The target is a bacterial chemotaxis protein.

Target sequence: MYSILIADDSWLQRQLISNVLKGNGYELIEAKNGRDAVDRILKEKPDCMILDLLMPDMDGLAVLRFLKEKGLSIPVIVLSADIQNTTRIQCFELGVVDFLNKPAQNDELLKAVQKALQI

Starting minibinder sequence: DEDFEEEFYYFVEELRKFGEKDDFESFVRQIDKAMEKSKSPELQKAVLEIVAQQYEKNRPKTMEELIKAFEKYFERKKKQ

Modelled complex:
Amino acid sequence: MYSILIADDSWLQRQLISNVLKGNGYELIEAKNGRDAVDRILKEKPDCMILDLLMPDMDGLAVLRFLKEKGLSIPVIVLSADIQNTTRIQCFELGVVDFLNKPAQNDELLKAVQKALQI
Amino acid sequence: DEDFEEEFYYFVEELRKFGEKDDFESFVRQIDKAMEKSKSPELQKAVLEIVAQQYEKNRPKTMEELIKAFEKYFERKKKQ
Repeated sequence: MYSILIADDSWLQRQLISNVLKGNGYELIEAKNGRDAVDRILKEKPDCMILDLLMPDMDGLAVLRFLKEKGLSIPVIVLSADIQNTTRIQCFELGVVDFLNKPAQNDELLKAVQKALQI
Repeated sequence: DEDFEEEFYYFVEELRKFGEKDDFESFVRQIDKAMEKSKSPELQKAVLEIVAQQYEKNRPKTMEELIKAFEKYFERKKKQ
């Protein structure tokens, strides 16, 4: 059974994502900010992460840089409202598997997760 | 019920305090802010159902359009 970490400071966004993934048999872990996401990665060792970039204190780019610096190889899918190409490029340079714009259609999200999990 | 009706009313009034926005992220943040005062699982479930339906099928262009979707849902619940 695969576990997926959802890192987003929005309750509603986490529930919308959770609703899609629960219906497809994934176990879900929630993080409300970037620090919480890092702690969850280390403790729970999720199979992949869906990561928002706009979070208070430790934003999503900071989470990605932390993972790279620590050599942690968790597949990451970014889900962001930021449509700038430079942000997209930065995320891929930091090793993310996929970059999706909010709001993601259900099938887009599911395909990105399958890709991240190589299934 | 009177508790759900009261919470729904306050939720809608909290939403009306925000200015007009036309993007999904802004609506999500405004809904999150309005939900901070809610303790009701019933309201949380209703909000999730409505937002999921509206953004999958009928992308509301204004907060007022989204509020009308909530009001329509509430009116259907009162008839049940």

All structures and outcomes described here were predicted by computer, and none was tested experimentally.

## Trial 1: positions 29 and 44

If p.Arg29Ala and p.Gln44Trp were made in the starting binder, binding would probably be severely compromised. Arg29, on the binder's helix 2, had formed a salt bridge with target Asp9 and a hydrogen bond to the backbone of target Leu54, neither of which an alanine side chain can make. Binder Gln44, on helix 3, had rested against target Trp11. The variant could not be placed reliably on the target, and either mutation may have been responsible. The starting design was kept.

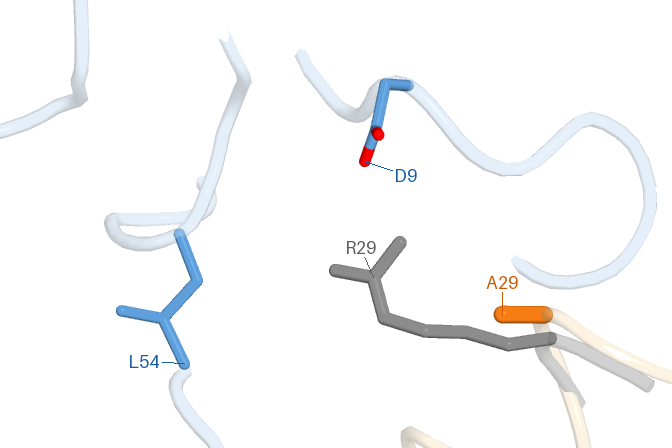
The binder's p.Arg29Ala is shown with the old side chain in gray, the new one in orange, and target Asp9 and Leu54 in blue. The close-ups each come from a single predicted structure, whose polar contacts are dashed; the text follows the consensus of the predictions, so the two can differ.

## Trial 2: positions 31 and 32

Probably, p.Ile31Thr with p.Asp32Ser left the binder holding the target far less tightly. On helix 2, binder Ile31 had lain against target Leu12, while binder Asp32 had hydrogen-bonded to target Ser10 and the backbone of target Trp11 and Leu12. A carboxylate suits the exposed backbone amides at the start of a helix, and the shorter, neutral serine was plausibly a poor substitute. No dependable binding arrangement emerged, and both mutations were dropped.

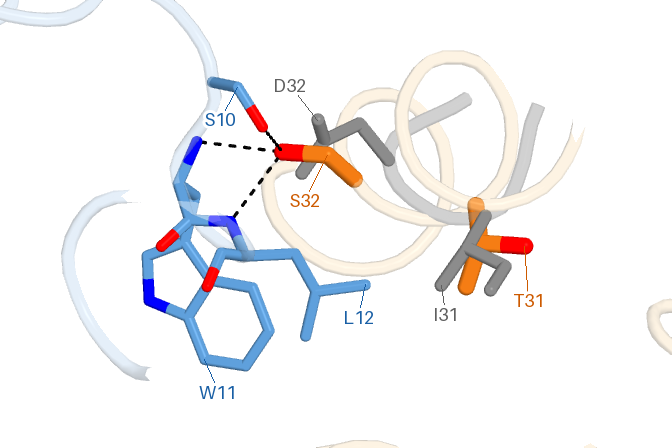
Mutations p.Asp32Ser and p.Ile31Thr appear with target Ser10, Trp11 and Leu12.

## Trial 3: positions 47 and 52

When p.Val47Ile and p.Ala52Arg were applied, binding was expected to weaken. On helix 3, binder Val47 had made no consistent target contact, and binder Ala52 had only grazed target Leu16. A long, charged arginine may have fitted poorly beside that leucine, but the variant's placement was too uncertain to tell. The starting design remained the best so far.

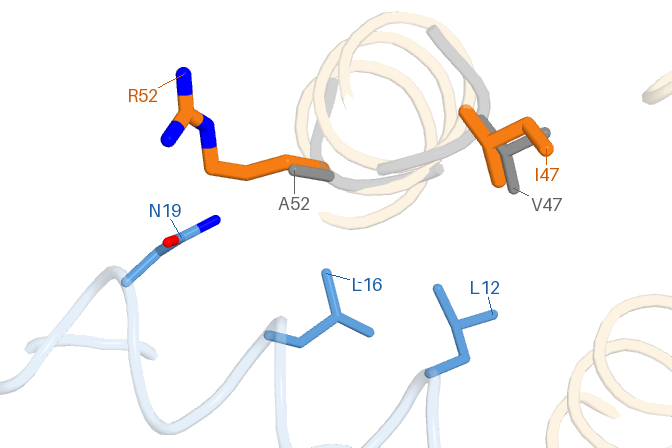
Mutations p.Ala52Arg and p.Val47Ile are drawn with target Leu12, Leu16 and Asn19.

## Trial 4: positions 24 and 28

The takeaway for p.Phe24Tyr with p.Val28Ile was that predicted binding improved. On helix 2, binder Phe24 had leaned on target Pro103. Tyrosine kept that contact, also packed against target Gln13 and Lys102, and formed a hydrogen bond to Gln13. Binder Ile28 sat against target Leu12, as valine had. Adding a hydroxyl while keeping the ring was a plausible source of the gain, although isoleucine's extra carbon could also have helped. Both mutations were carried forward.

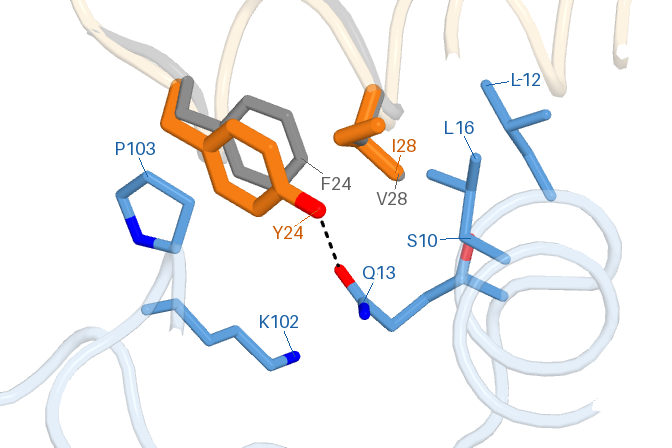
Mutations p.Phe24Tyr and p.Val28Ile are shown among target residues including Leu12, Gln13, Lys102 and Pro103.

## Trial 5: positions 29 and 31

Following p.Arg29Ala and p.Ile31Val, the binder was predicted to bind less tightly than the best design so far. Binder Val31 still met target Leu12, but binder Ala29 lost arginine's bonds to target Asp9 and Leu54 and made no lasting contact in their place. That loss was the likelier cause, though the smaller valine may have contributed. The penalty was milder than in trial 1, where both the accompanying mutation and the parent design differed. Neither mutation was kept.

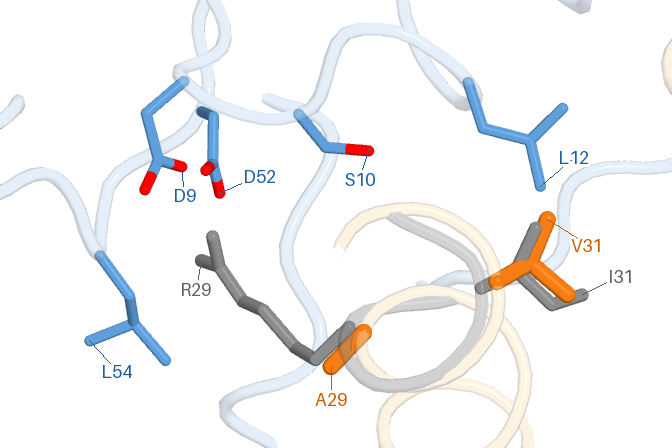
Mutations p.Arg29Ala and p.Ile31Val appear with target residues including Asp9, Leu12 and Leu54.

## Trial 6: positions 24, 25 and 28

Per the model, p.Tyr24Gln, p.Glu25Lys and p.Ile28Thr together probably lowered affinity. Binder Gln24 held none of tyrosine's contacts. Next to it on helix 2, Lys25 still touched target Ala81, but the charge reversal removed the salt bridge to target Lys102. Binder Thr28 stayed against target Leu12, offering a more polar surface to a hydrophobic partner. Any of the three could have been costly, and all were discarded.

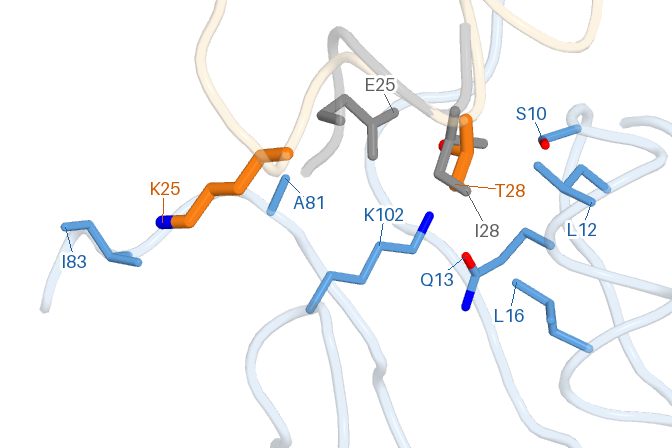
Mutations p.Ile28Thr and p.Glu25Lys are drawn with target residues including Leu12, Ala81 and Lys102.

## Trial 7: positions 25 and 32

If p.Glu25Leu and p.Asp32Lys were made, binding would probably suffer greatly. Leucine could not replace binder Glu25's salt bridge to target Lys102. Lysine at binder position 32 offered a positive hydrogen-bond donor where the backbone of target Trp11 and Leu12 presumably needed an acceptor. With no trustworthy complex predicted, this reasoning rested on the old contacts. The best design so far was unchanged.

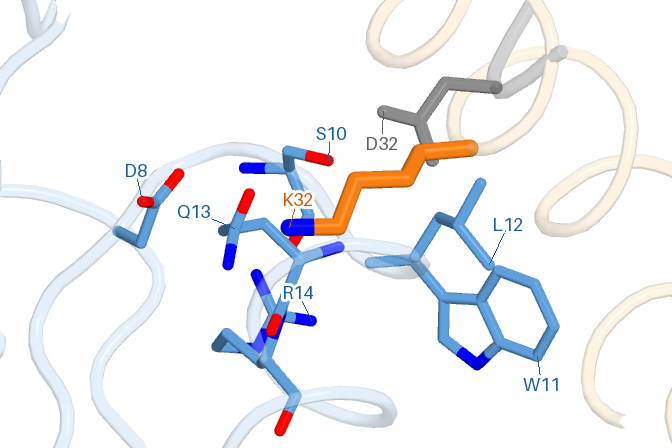
Mutation p.Asp32Lys is overlaid on the earlier design's pose, with target residues including Ser10, Trp11 and Leu12.

## Trial 8: positions 24 and 48

Probably, p.Tyr24Glu with p.Leu48Phe left the binder attached less tightly. Binder Glu24 retained target Pro103 but lost target Gln13 and Lys102. On helix 3, binder Phe48 kept leucine's contacts with target Gln15 and Leu16 and also reached target Asn19. Elsewhere, binder Ile28 met target Gln13, and binder Arg29 came close to the similarly charged target Lys102. The missing tyrosine and this possible repulsion may have outweighed the added packing. The pair was set aside.

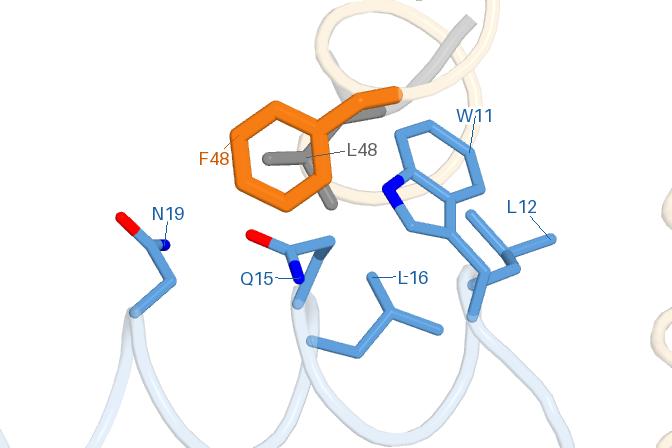
Mutation p.Leu48Phe is shown with target residues including Gln15, Leu16 and Asn19.

## Trial 9: positions 24, 56 and 59

When p.Tyr24Arg, p.Glu56Trp and p.Arg59Leu were applied, the hold on the target was expected to weaken. Binder Arg24 only brushed target Pro103. On helix 3, binder Trp56 traded glutamate's marginal contact with target Asn106 for packing against target Pro103 and Ala104. In a binder loop, Leu59 lost arginine's faint contact with that same proline. Again, new packing apparently failed to make up for the tyrosine, and none of the mutations was retained.

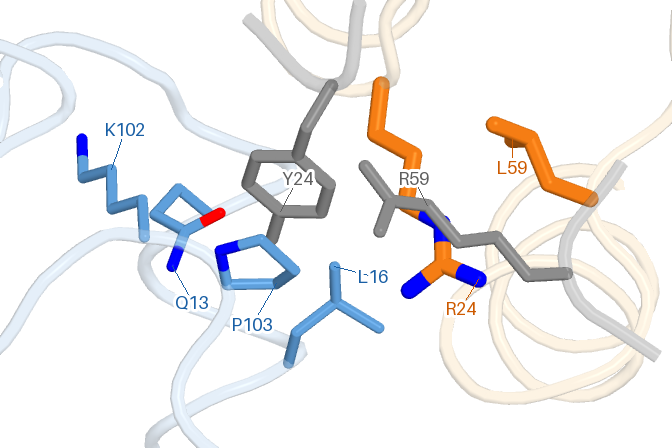
Mutations p.Tyr24Arg and p.Arg59Leu appear with target Gln13, Leu16, Lys102 and Pro103.

## Trial 10: positions 32 and 48

The takeaway for p.Asp32Lys with p.Leu48Thr was that computed binding deteriorated sharply. Lysine again removed the binder carboxylate that had engaged target Ser10, Trp11 and Leu12. Threonine also had less hydrophobic surface than leucine to offer target Gln15 and Leu16. Both explanations were inferences, since the variant found no convincing position on the target. It was not carried forward.

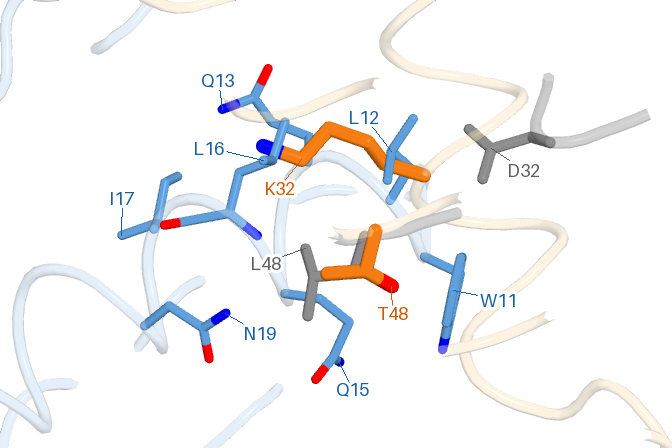
Mutations p.Asp32Lys and p.Leu48Thr are laid onto the earlier design's pose, with target residues including Trp11, Leu12, Gln15 and Leu16.

## Trial 11: positions 39, 49 and 52

Following p.Lys39Ser, p.Glu49Val and p.Ala52Gly, the binder was predicted to bind about as tightly as the best design so far. Binder positions 39, in a loop, and 49, on helix 3, had no persistent target contact before or after. Binder Gly52 skimmed target Leu16 as alanine had. Binder Met35 and Val47 gained contacts with target Trp11 and Leu12, respectively, while binder Val51 lost target Leu16. These shifts may have balanced out, and the mutations were not adopted.

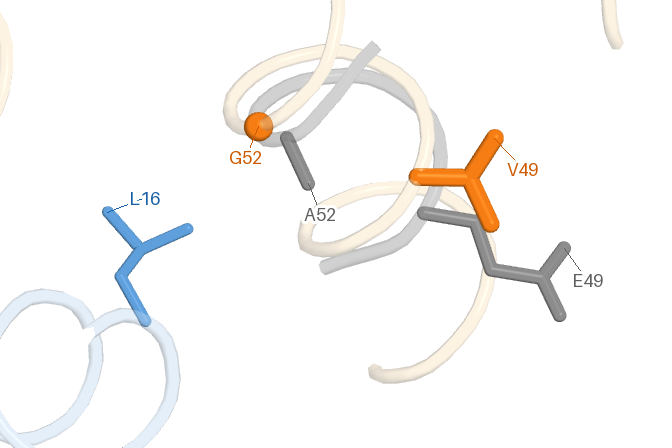
Mutations p.Ala52Gly and p.Glu49Val are drawn with target Leu16.

## Trial 12: positions 32 and 35

Per the model, p.Asp32Phe with p.Met35Phe probably lowered affinity a great deal. Phenylalanine could not reproduce binder Asp32's hydrogen bonds to target Ser10 and the adjoining backbone. Binder Met35, one turn along helix 2, had made no regular target contact, although a ring there may have added crowding. The modelled complex was unreliable, and both mutations were dropped.

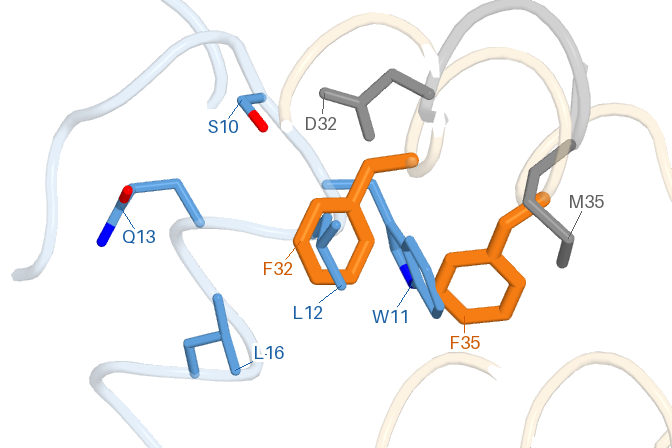
Mutations p.Asp32Phe and p.Met35Phe are superimposed on the earlier design's pose, with target residues including Ser10, Trp11 and Leu12.

## Trial 13: positions 32 and 48

If p.Asp32Leu and p.Leu48Ile were made, binding would probably be much weaker. Leucine resembles aspartate in shape but has no side-chain oxygens, which suggested that filling the space beside target Ser10 was not enough. Isoleucine's different branching might also have disturbed packing against target Gln15 and Leu16. The new contacts could not be established, and the best design so far stood.

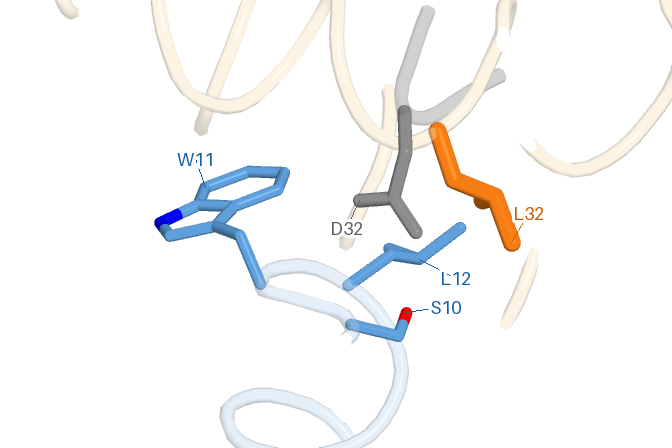
Mutation p.Asp32Leu is overlaid on the earlier design's pose, with target Ser10, Trp11 and Leu12.

## Trial 14: positions 24 and 44

Probably, p.Tyr24Gln with p.Gln44Phe left the binder with a looser grip. Binder Gln24 kept only target Pro103, while binder Phe44 lay against target Trp11 as glutamine had. Binder Ile28 and Tyr55 picked up target Gln13 and Leu16, respectively, but binder Arg29 again approached the positive target Lys102. The resemblance to trial 8 pointed toward the loss of tyrosine, without isolating it. Neither mutation was kept.

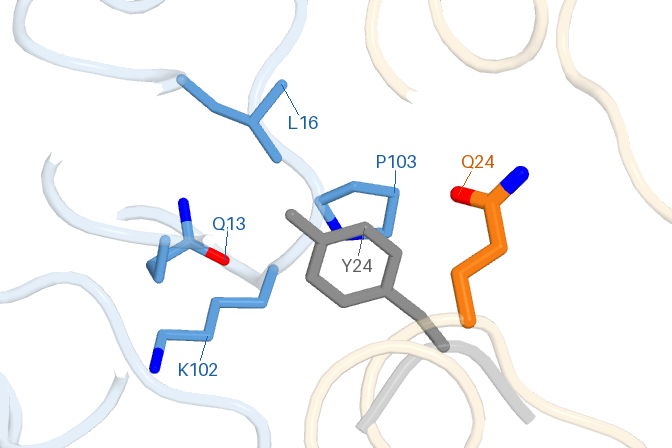
Mutation p.Tyr24Gln appears with target Gln13, Leu16, Lys102 and Pro103.

## Trial 15: positions 24 and 32

When p.Tyr24Ala and p.Asp32Asn were applied, binding was expected to weaken drastically. Alanine removed the binder ring that had met target Gln13, Lys102 and Pro103. Asparagine preserved aspartate's size but not its charge, perhaps making it a poorer partner for the backbone of target Trp11 and Leu12. The two effects could not be separated, and no clear binding mode was found. The variant was discarded.

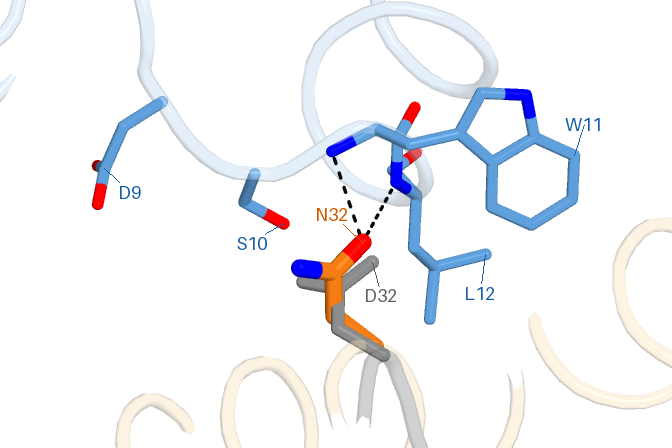
Mutation p.Asp32Asn is shown with target Asp9, Ser10, Trp11 and Leu12.

## Trial 16: positions 48 and 55

The takeaway for p.Leu48Pro with p.Tyr55Phe was that modelled binding improved. Binder Pro48 kept target Gln15, gave up target Leu16, and settled against target Trp11 and Leu12. Binder Met35 also gained packing against that tryptophan, while binder Gln44 lost it. Binder position 55, farther along helix 3, had no stable target contact with either ring. Proline often disrupts helices, but here its compact ring may have fitted well against the target's tryptophan. An indirect contribution from binder Phe55 remained possible, and both mutations were carried forward.

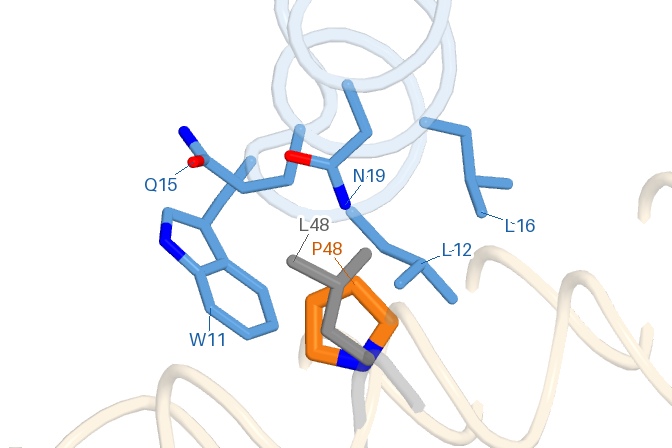
Mutation p.Leu48Pro is drawn with target residues including Trp11, Leu12, Gln15 and Leu16.

## Trial 17: positions 24, 32 and 44

Following p.Tyr24Trp, p.Asp32Leu and p.Gln44His, the binder was predicted to bind far less tightly than the best design so far. Binder Tyr24 had hydrogen-bonded to target Gln13, whereas binder Gln44 by then only grazed target Trp11. Like every earlier variant lacking binder Asp32, this one could not be positioned with confidence. The loss of aspartate's hydrogen bonds could have sufficed, so the trial said little about tryptophan or histidine. All three mutations were dropped.

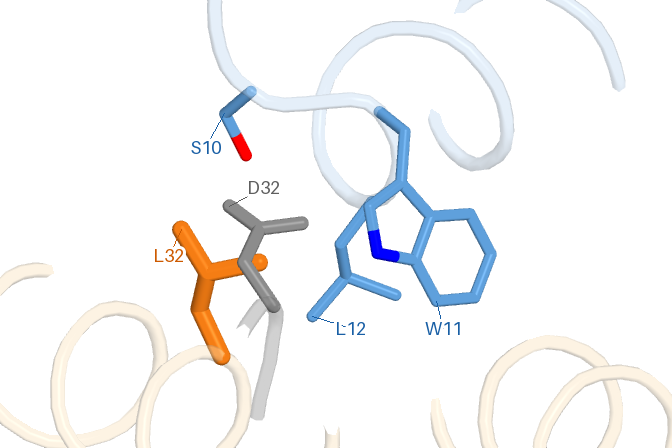
Mutation p.Asp32Leu appears with target Ser10, Trp11 and Leu12.

## Trial 18: positions 56, 59 and 72

Per the model, p.Glu56Asn, p.Arg59Pro and p.Lys72Arg together probably boosted affinity. Binder Asn56, on helix 3, lost glutamate's glancing contact with target Asn106. Binder positions 59, in a loop, and 72, on helix 4, had no sustained target contact before or after. The contacts did not explain the gain. All three mutations were kept.

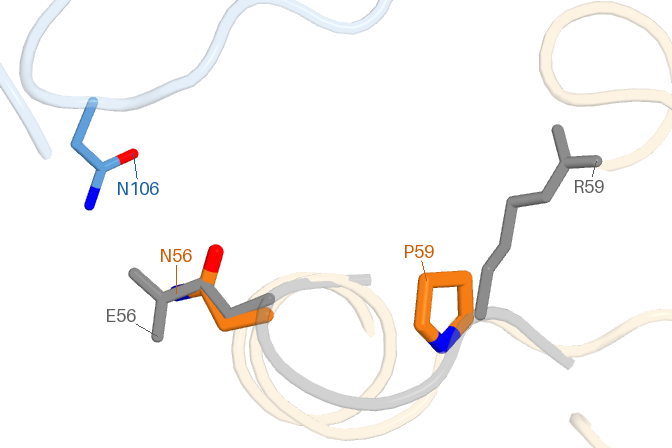
Mutations p.Glu56Asn and p.Arg59Pro are shown with target Asn106.

## The resulting design

The best design overall came from trial 18 and carried p.Phe24Tyr, p.Val28Ile, p.Leu48Pro, p.Tyr55Phe, p.Glu56Asn, p.Arg59Pro and p.Lys72Arg. It was predicted to bind far better than the starting design, and its interface was modelled with confidence.

Final sequence: DEDFEEEFYYFVEELRKFGEKDDYESFIRQIDKAMEKSKSPELQKAVPEIVAQQFNKNPPKTMEELIKAFERYFERKKKQ

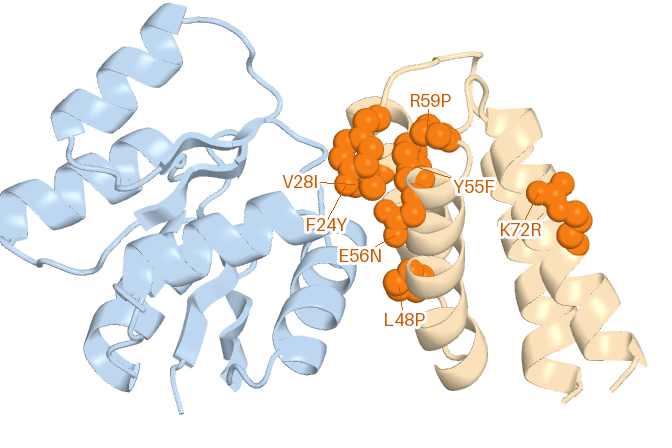
The whole final complex is shown with the target in pale blue, the binder in pale orange, and side chains that differ from the start as orange spheres.

## What this target wants from a binder

The predictions favored polar anchors on the binder's helix 2. The clearest was Asp32, whose short, negative side chain bonded to target Ser10 and the backbone of target Trp11 and Leu12. Although it was never changed alone, every variant with serine, asparagine, lysine, leucine or phenylalanine there fared far worse. Binder position 24 favored tyrosine, with a ring for target Lys102 and Pro103 and a hydroxyl for target Gln13. Binder position 29 favored a positive arginine opposite target Asp9. The case for binder Glu25 was weaker, since it still met target Ala81 in the final complex but no longer formed its salt bridge.

Around target Trp11, Leu12 and Leu16, the predictions favored nonpolar side chains, supplied by binder Ile28, Ile31 and Met35 on helix 2 and by the compact Pro48 and Val51 on helix 3. They argued against replacing binder Asp32, trimming binder Arg29 to alanine, or exchanging binder Tyr24 for a nonaromatic residue. Larger aromatic side chains at binder positions 44, 48 and 56 did not rescue the designs that had given up one of those anchors.